Researcher: The target is a DRBM domain-containing protein from Pleocyemata: MKAESNFPFQSTEPVKVPNPAKQVPEGAASMHPVMVLHQMKPGLLYNTNQTTRDNKSFFTVTADIDGKEFSGKGTNVKKAKFFLANTAILGLYGVESTFEISA

The starting nanobody, numbered sequentially along the chain, is: EVQLVESGGGLVQAGGSLRLFCAASGFTVSEYNMAWLRQAPGKRREWVALITIGGNIHYADSVKDRFTISRDNAKNTVSLQMNSLKPEDTAIYFCARDFSGKFGLWGQGTQVTVSS

The predicted pose of the binder on its target:
Amino acid sequence: MKAESNFPFQSTEPVKVPNPAKQVPEGAASMHPVMVLHQMKPGLLYNTNQTTRDNKSFFTVTADIDGKEFSGKGTNVKKAKFFLANTAILGLYGVESTFEISA
Amino acid sequence: EVQLVESGGGLVQAGGSLRLFCAASGFTVSEYNMAWLRQAPGKRREWVALITIGGNIHYADSVKDRFTISRDNAKNTVSLQMNSLKPEDTAIYFCARDFSGKFGLWGQGTQVTVSS
Repeated sequence: MKAESNFPFQSTEPVKVPNPAKQVPEGAASMHPVMVLHQMKPGLLYNTNQTTRDNKSFFTVTADIDGKEFSGKGTNVKKAKFFLANTAILGLYGVESTFEISA
Repeated sequence: EVQLVESGGGLVQAGGSLRLFCAASGFTVSEYNMAWLRQAPGKRREWVALITIGGNIHYADSVKDRFTISRDNAKNTVSLQMNSLKPEDTAIYFCARDFSGKFGLWGQGTQVTVSS
């Protein structure tokens, strides 16, 4: 089944006013970690690499955040990005996520 | 089958040291983000140390400069060297892979008790 690109993932467009605070959002642990990371670091750039092992593809997503490299590995880009963000918000902001993504 | 088994816990006097071990089977530790977390009686679980796939290391402020996380790829283990232990370090220590609720893999934990 094709997942729609407009599937309920909140798009974070910058508001017209400057982003004044670097506060962790209220309820961050229950938010999608990618959304939390995006709010803390608007415009964050990700690098994606694909490797193949035993005829199976794996994706590694990496990002440099505040001079620290974070990465995630998964069977698709969305999972890899989730693991990156989950790890990053823990290491950078102390947020232990309870958000559940689909398999 | 994937599994994590912690060991090395015990009773130690304040100021002492312990080394915890986390043995992984069914996957390669260097291919995942790995962490140590701990839970003291009556408290919520808190993270302690994190080693990323790329080998970058992060610590909670409460253990920084006293604890060292390391990875031994030949033995497929993650370790936590704990120095200058304090009574407030008393907890069950858990090793975790990916440490998300649904996709996280957790061991059963090993008890560390620091006496005055």

Modeller: Every structure and binding outcome here comes from prediction rather than measurement.

Researcher: The first round is L50Y/T52K in the binder's CDR2. L50 rests on target T87, and T52 grazes E69 and T87. Is this an improvement or a regression?

Modeller: A large predicted regression, with no reliable binding pose. The longer side chains may crowd the surface around T87, though neither can be blamed individually.

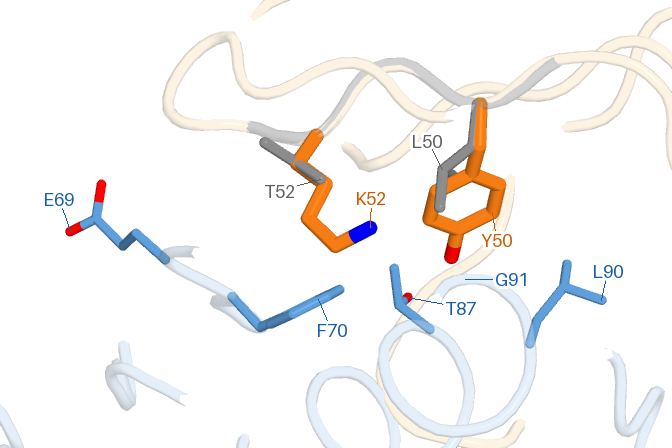
L50Y/T52K overlaid on the parent pose near target E69, F70 and T87, with old side chains gray, new ones orange and target residues blue. Dashes in these pictures mark polar contacts in a single prediction; the discussion ignores those that don't recur across predictions.

Researcher: Also in CDR2, I53 lies against target G72. Can I order I53N without worrying about losing binding?

Modeller: No, predicted binding drops sharply, and no convincing complex forms. A polar amide may be a poor replacement for hydrocarbon against this strand. The parent sequence stays.

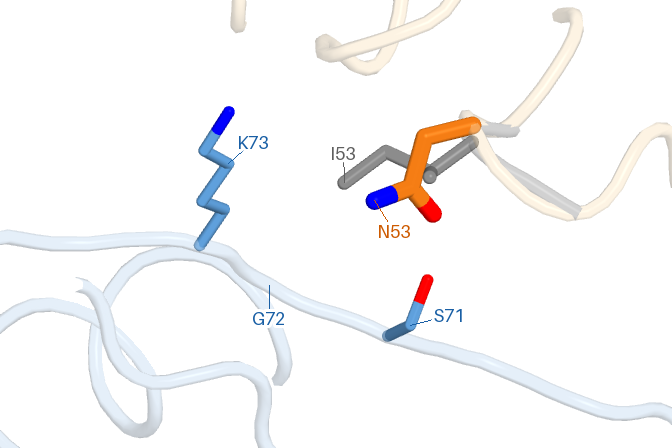
I53N overlaid on the parent pose beside target S71, G72 and K73.

Researcher: In CDR3, F103 contacts target K79, F83, I101 and A103. What is the expected outcome of F103V?

Modeller: Probably improved binding, so it enters the parent sequence. Valine gives up K79 but keeps the hydrophobic partners. Binder T52 takes over from H58 against target F70, while H58 and framework W47 gain hydrogen bonds involving backbone atoms, with target G91 and E96 respectively. The smaller side chain may let the whole binder settle more comfortably.

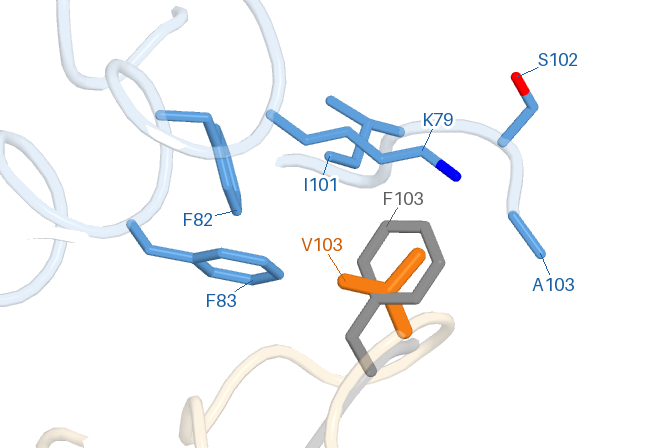
F103V among target K79, F83, I101 and A103.

Researcher: CDR3's F99 now touches target N86, T87 and L90, with a backbone hydrogen bond to N86. Is F99L a step forward or back?

Modeller: A predicted step back. Leucine holds on to L90 alone, suggesting that the broad ring covers this helix better in the current parent sequence.

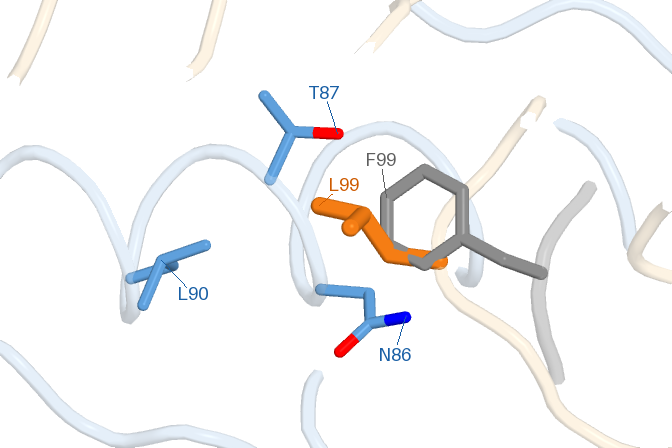
F99L beside target N86, T87 and L90.

Researcher: Can I safely order I53V/F99L? I53 now rests on target S71, and F99 still lies along that helix.

Modeller: No, binding is predicted to fall steeply. V53 keeps S71, and L99 keeps L90 and the backbone bond but loses the other packing. Those contacts don't explain why the pair fares so badly.

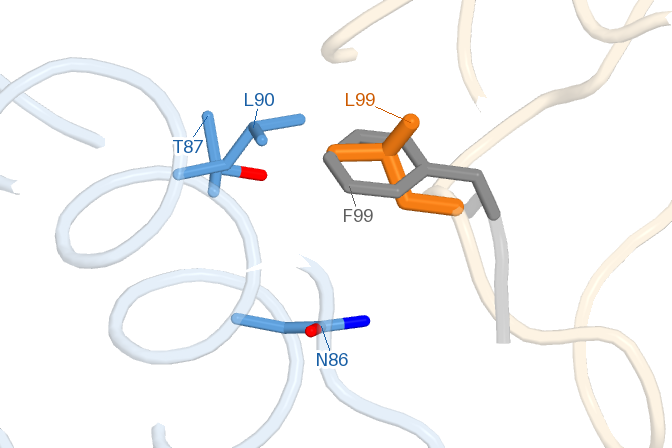
F99L, from the I53V/F99L variant, beside target N86, T87 and L90.

Researcher: N33 in CDR1 hydrogen-bonds to the backbone of target S71, and both bonds to and packs against T87. What should I expect from N33R?

Modeller: Probably much weaker binding, with no dependable pose. Asparagine links a target strand and helix at short range, and arginine is likely too long for that space.

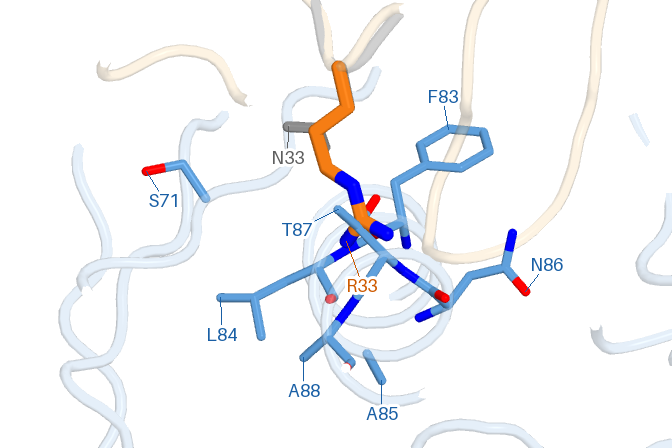
N33R overlaid on the parent pose near target S71, F83 and T87.

Researcher: Its neighbor Y32 leans on target K73. Does Y32R improve on the parent sequence or regress?

Modeller: It regresses heavily in the prediction. Arginine hardly reaches K73, plausibly because like charges repel, whereas a ring can lie along the lysine's hydrocarbon stem. Binder H58 regains target F70, but contacts with E96, N86 and A103 slip.

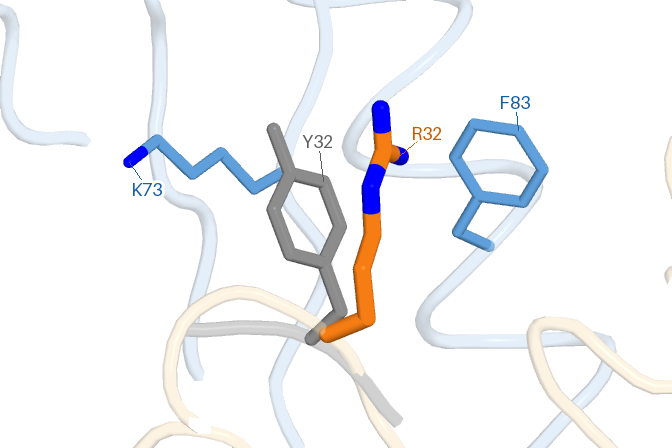
Y32R near target K73 and F83.

Researcher: The next round is N33L/L50H. N33 bridges target S71 and T87, and L50 also touches T87. Can I order it without losing binding?

Modeller: No, predicted binding drops. The pose shifts, with both new residues against target F70, L33 still on T87, and H50 bonding to E69's backbone. Framework L37 picks up target L90 and R45 pairs with E96, but W47 lets go of both. Losing N33's hydrogen bonds may contribute, although the swaps aren't separated.

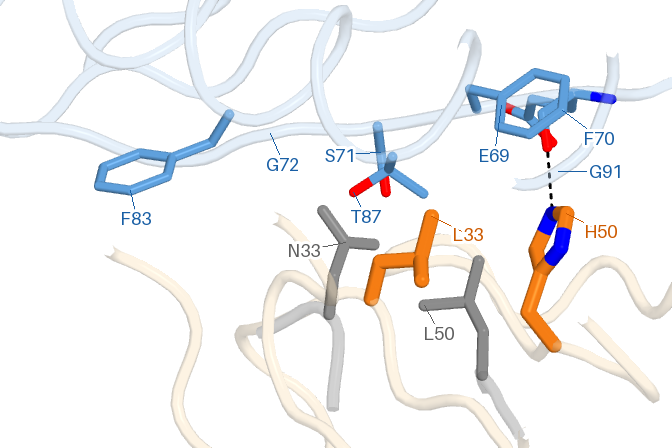
N33L/L50H near target E69, F70, S71 and T87.

Researcher: H58 in CDR2 touches target G91 and hydrogen-bonds to its backbone. What is the expected result of H58Y?

Modeller: Probably stronger binding, and the swap is carried forward. Tyrosine loses the hydrogen bond but spans target F70 and G91, while binder L50 gains L90. The larger ring seems to fill out this hydrophobic patch.

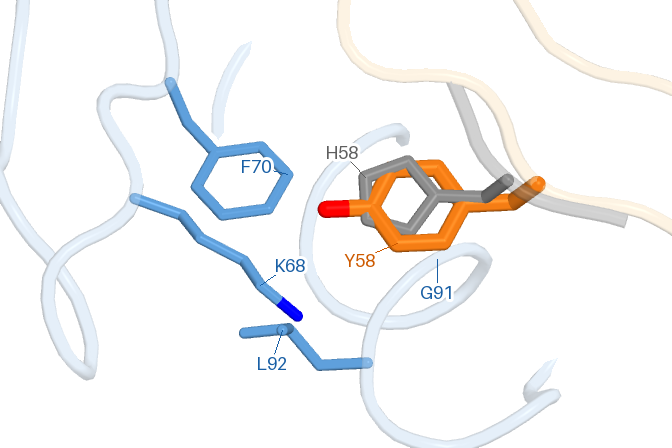
H58Y beside target K68, F70, G91 and L92.

Researcher: With Y58 in place, is I53V/F99L an improvement or a regression? I53 still meets target S71, and F99 covers N86, T87 and L90.

Modeller: Neither, as predicted binding is on par, so the parent sequence stays. V53 keeps S71, L99 touches only L90, and binder N56 gains target K68. This pair was costly before, so Y58 may make the interface more forgiving.

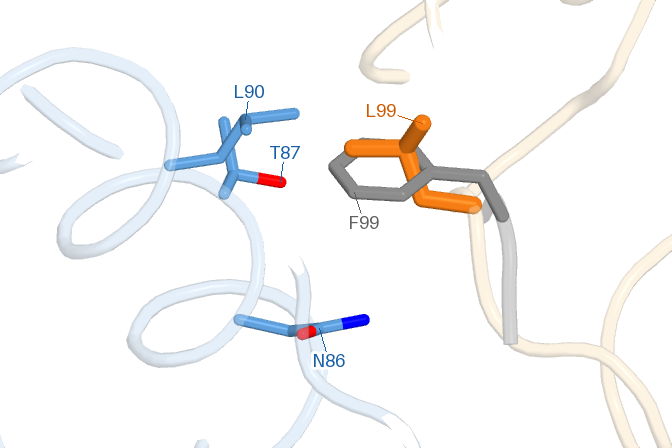
F99L, from I53V/F99L on the Y58 background, near target N86, T87 and L90.

Researcher: In CDR1, E31 forms salt bridges with target R53 and K73, and Y32 rests on K73. Is E31R/Y32G safe to order?

Modeller: No, a large loss is predicted, and the binder finds no reliable pose. Arginine brings positive charge to a positive patch, while glycine removes the ring and may loosen the loop. Either could be responsible.

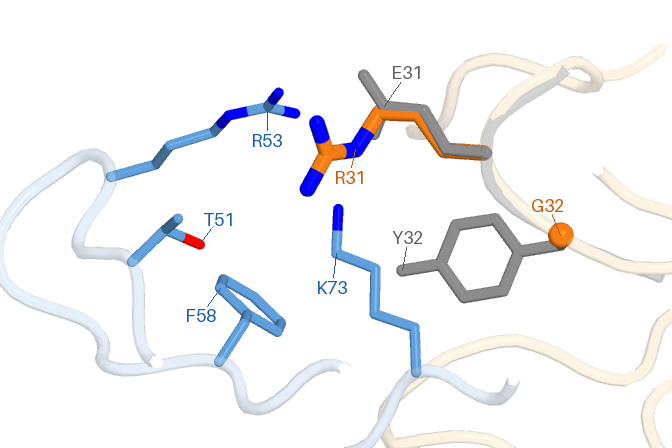
E31R/Y32G overlaid on the parent pose near target R53 and K73.

Researcher: S100 in CDR3 sits against target F82. What outcome do you expect for S100Y?

Modeller: Probably greatly diminished binding. Tyrosine touches target F82, F83, N86 and I101, but binder F99 loses packing on N86 and T87, and K102 loses its backbone bond to target E100. The ring seems to win its contacts by displacing its neighbors.

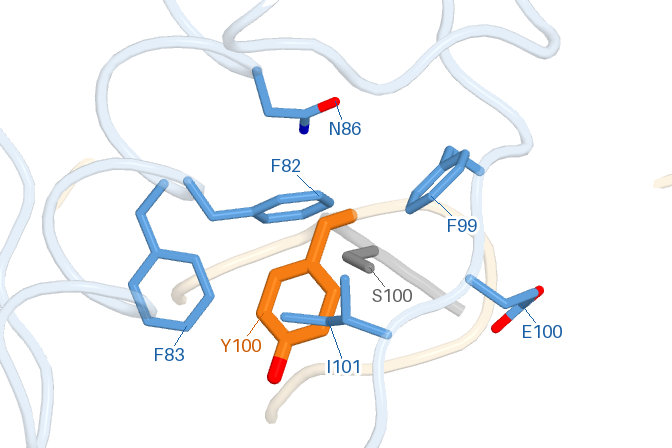
S100Y among target F82, F83, N86 and I101.

Researcher: Y58 spans target F70 and G91. Would Y58L be better or worse?

Modeller: Far worse, by prediction. Leucine keeps both partners and adds K68, yet binder L50 loses target L90. A branched chain may not support the surrounding packing as tyrosine's flat ring does.

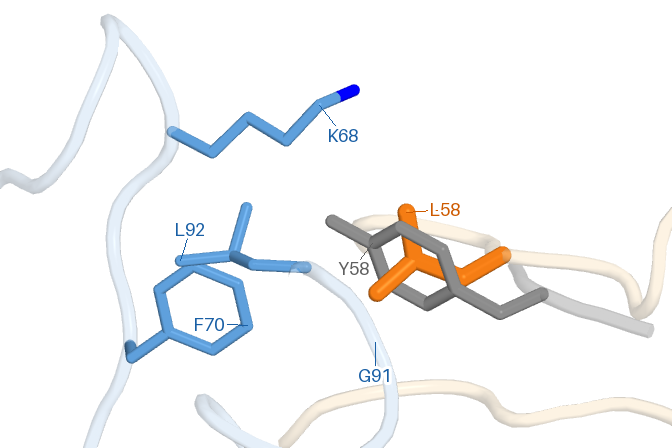
Y58L beside target K68, F70 and G91.

Researcher: Can I order N33T/F99N without sacrificing binding? N33 bonds to target S71 and T87, while F99 covers N86, T87 and L90.

Modeller: No, predicted binding falls a long way, and the pose moves. T33 only brushes its partners. N99 adds a hydrogen bond to N86 but abandons the packing, and binder K102 loses its bond to target E100. New polar contact apparently cannot repay these combined losses.

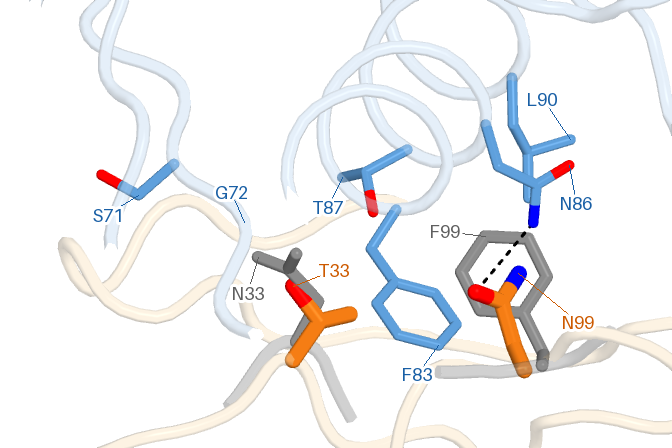
N33T/F99N near target S71, N86, T87 and L90.

Researcher: What is expected of Y58Q/S100F? Y58 lies on target F70 and G91, and S100 on F82.

Modeller: Probably much poorer binding, with no trustworthy pose. Removing the ring at 58 and adding one at 100 each echo an earlier loss, though their shares here are unknown.

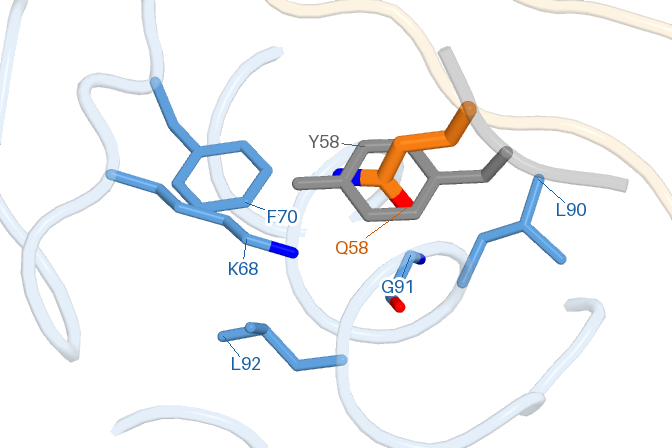
Y58Q, from the Y58Q/S100F variant, near target F70, L90 and G91.

Researcher: Is Y58M, at that same F70 and G91 patch, an improvement or a regression?

Modeller: A large predicted regression. Methionine reaches both residues, but binder L50 loses target L90 and F99 no longer packs against N86. As with leucine, being hydrophobic seems insufficient without tyrosine's shape.

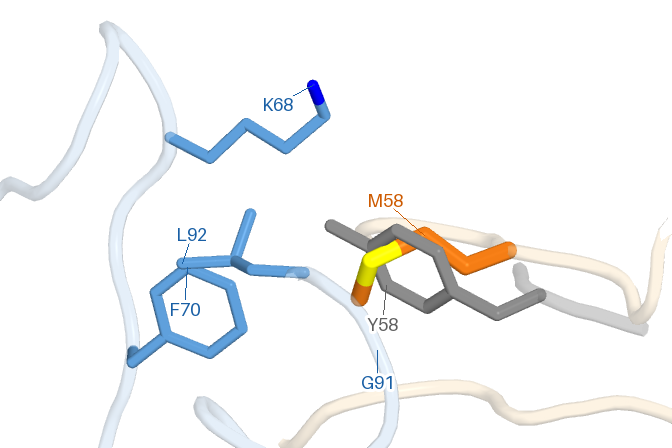
Y58M beside target K68, F70 and G91.

Researcher: This round is I53A/G101P. I53 contacts target S71, and G101 in CDR3 only skims target E100. Can I order it without concern?

Modeller: Yes, predicted binding improves, and both swaps join the parent sequence. Neither new residue makes much contact. Binder K102 gains a salt bridge with target E100 and N56 reaches K68, while E31 loses its salt bridge to K73 and F99 its packing on N86 and T87. Proline may stiffen CDR3 and alanine may ease the fit, but neither can take the credit alone.

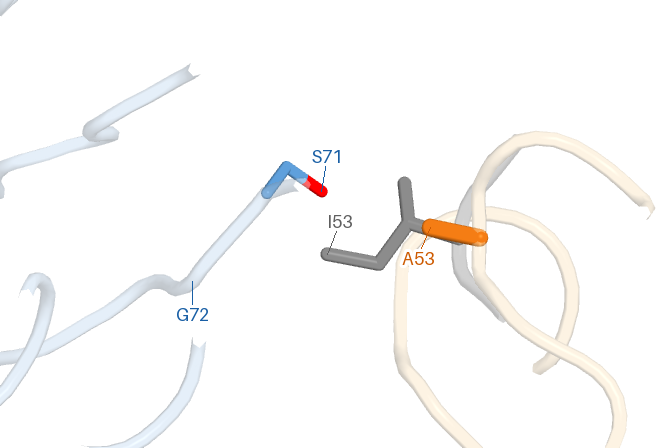
I53A, from the I53A/G101P variant, beside target S71 and G72.

Researcher: G26 in CDR1 has no lasting contact with the target. What is the expected outcome of G26A?

Modeller: Probably unchanged binding. Alanine also stays clear of the target, so its methyl group likely has little to affect. The swap isn't kept.

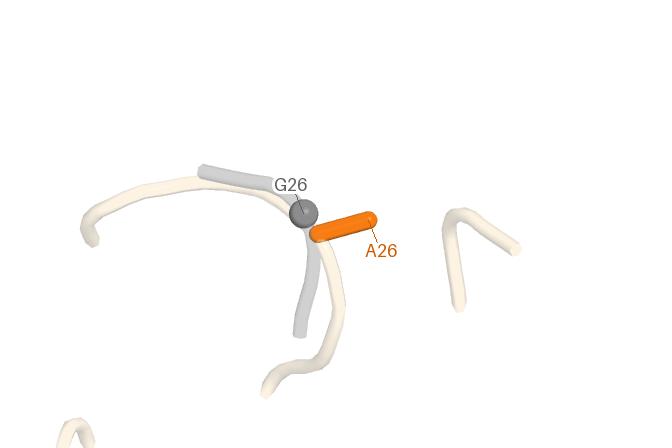
G26A, with no target residue close enough to draw.

Researcher: Which design comes out best overall?

Modeller: The one carrying I53A/H58Y/G101P/F103V, with a confidently modelled interface and far better predicted binding than the start: EVQLVESGGGLVQAGGSLRLFCAASGFTVSEYNMAWLRQAPGKRREWVALITAGGNIYYADSVKDRFTISRDNAKNTVSLQMNSLKPEDTAIYFCARDFSPKVGLWGQGTQVTVSS

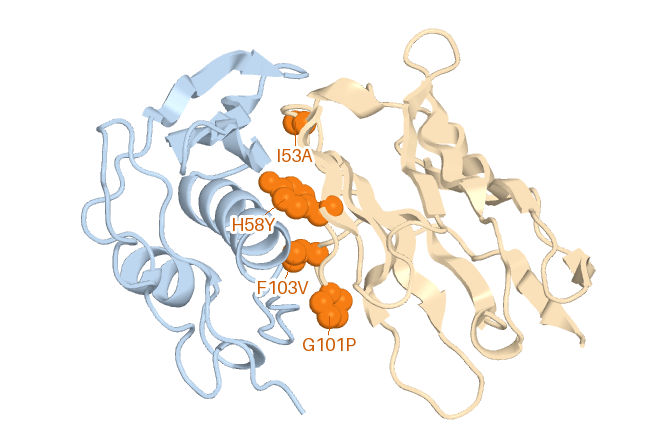
The final complex, with the target pale blue, the binder pale orange and changed side chains as orange spheres.

Researcher: What does this target want from a binder?

Modeller: The predictions favor close, largely hydrophobic coverage of the target helix running from F82 to G91, with polar anchors around it. Binder W47, L50 and F99 gather on target L90, L50 and T52 meet T87, and N33 ties T87 to the neighboring strand through hydrogen bonds. Tyrosine is preferred at binder 58, over target G91, and a compact valine at 103, against target F83, I101 and A103. Position 100 does best left as a small serine beside target F82.

At the edges, the models favor keeping binder E31 and Y32 by target K73, and K102 opposite target E100. Alanine at 53 and proline at 101 are supported as a pair, while leucine at 99 is tolerated only in some backgrounds.

They argue against arginine at 32 or 33, asparagine at 53, rings at 100, non-aromatic replacements at 58, and enlarging 50 and 52 together. Extra contacts at one position appear to count for little when they disturb the fit of the rest.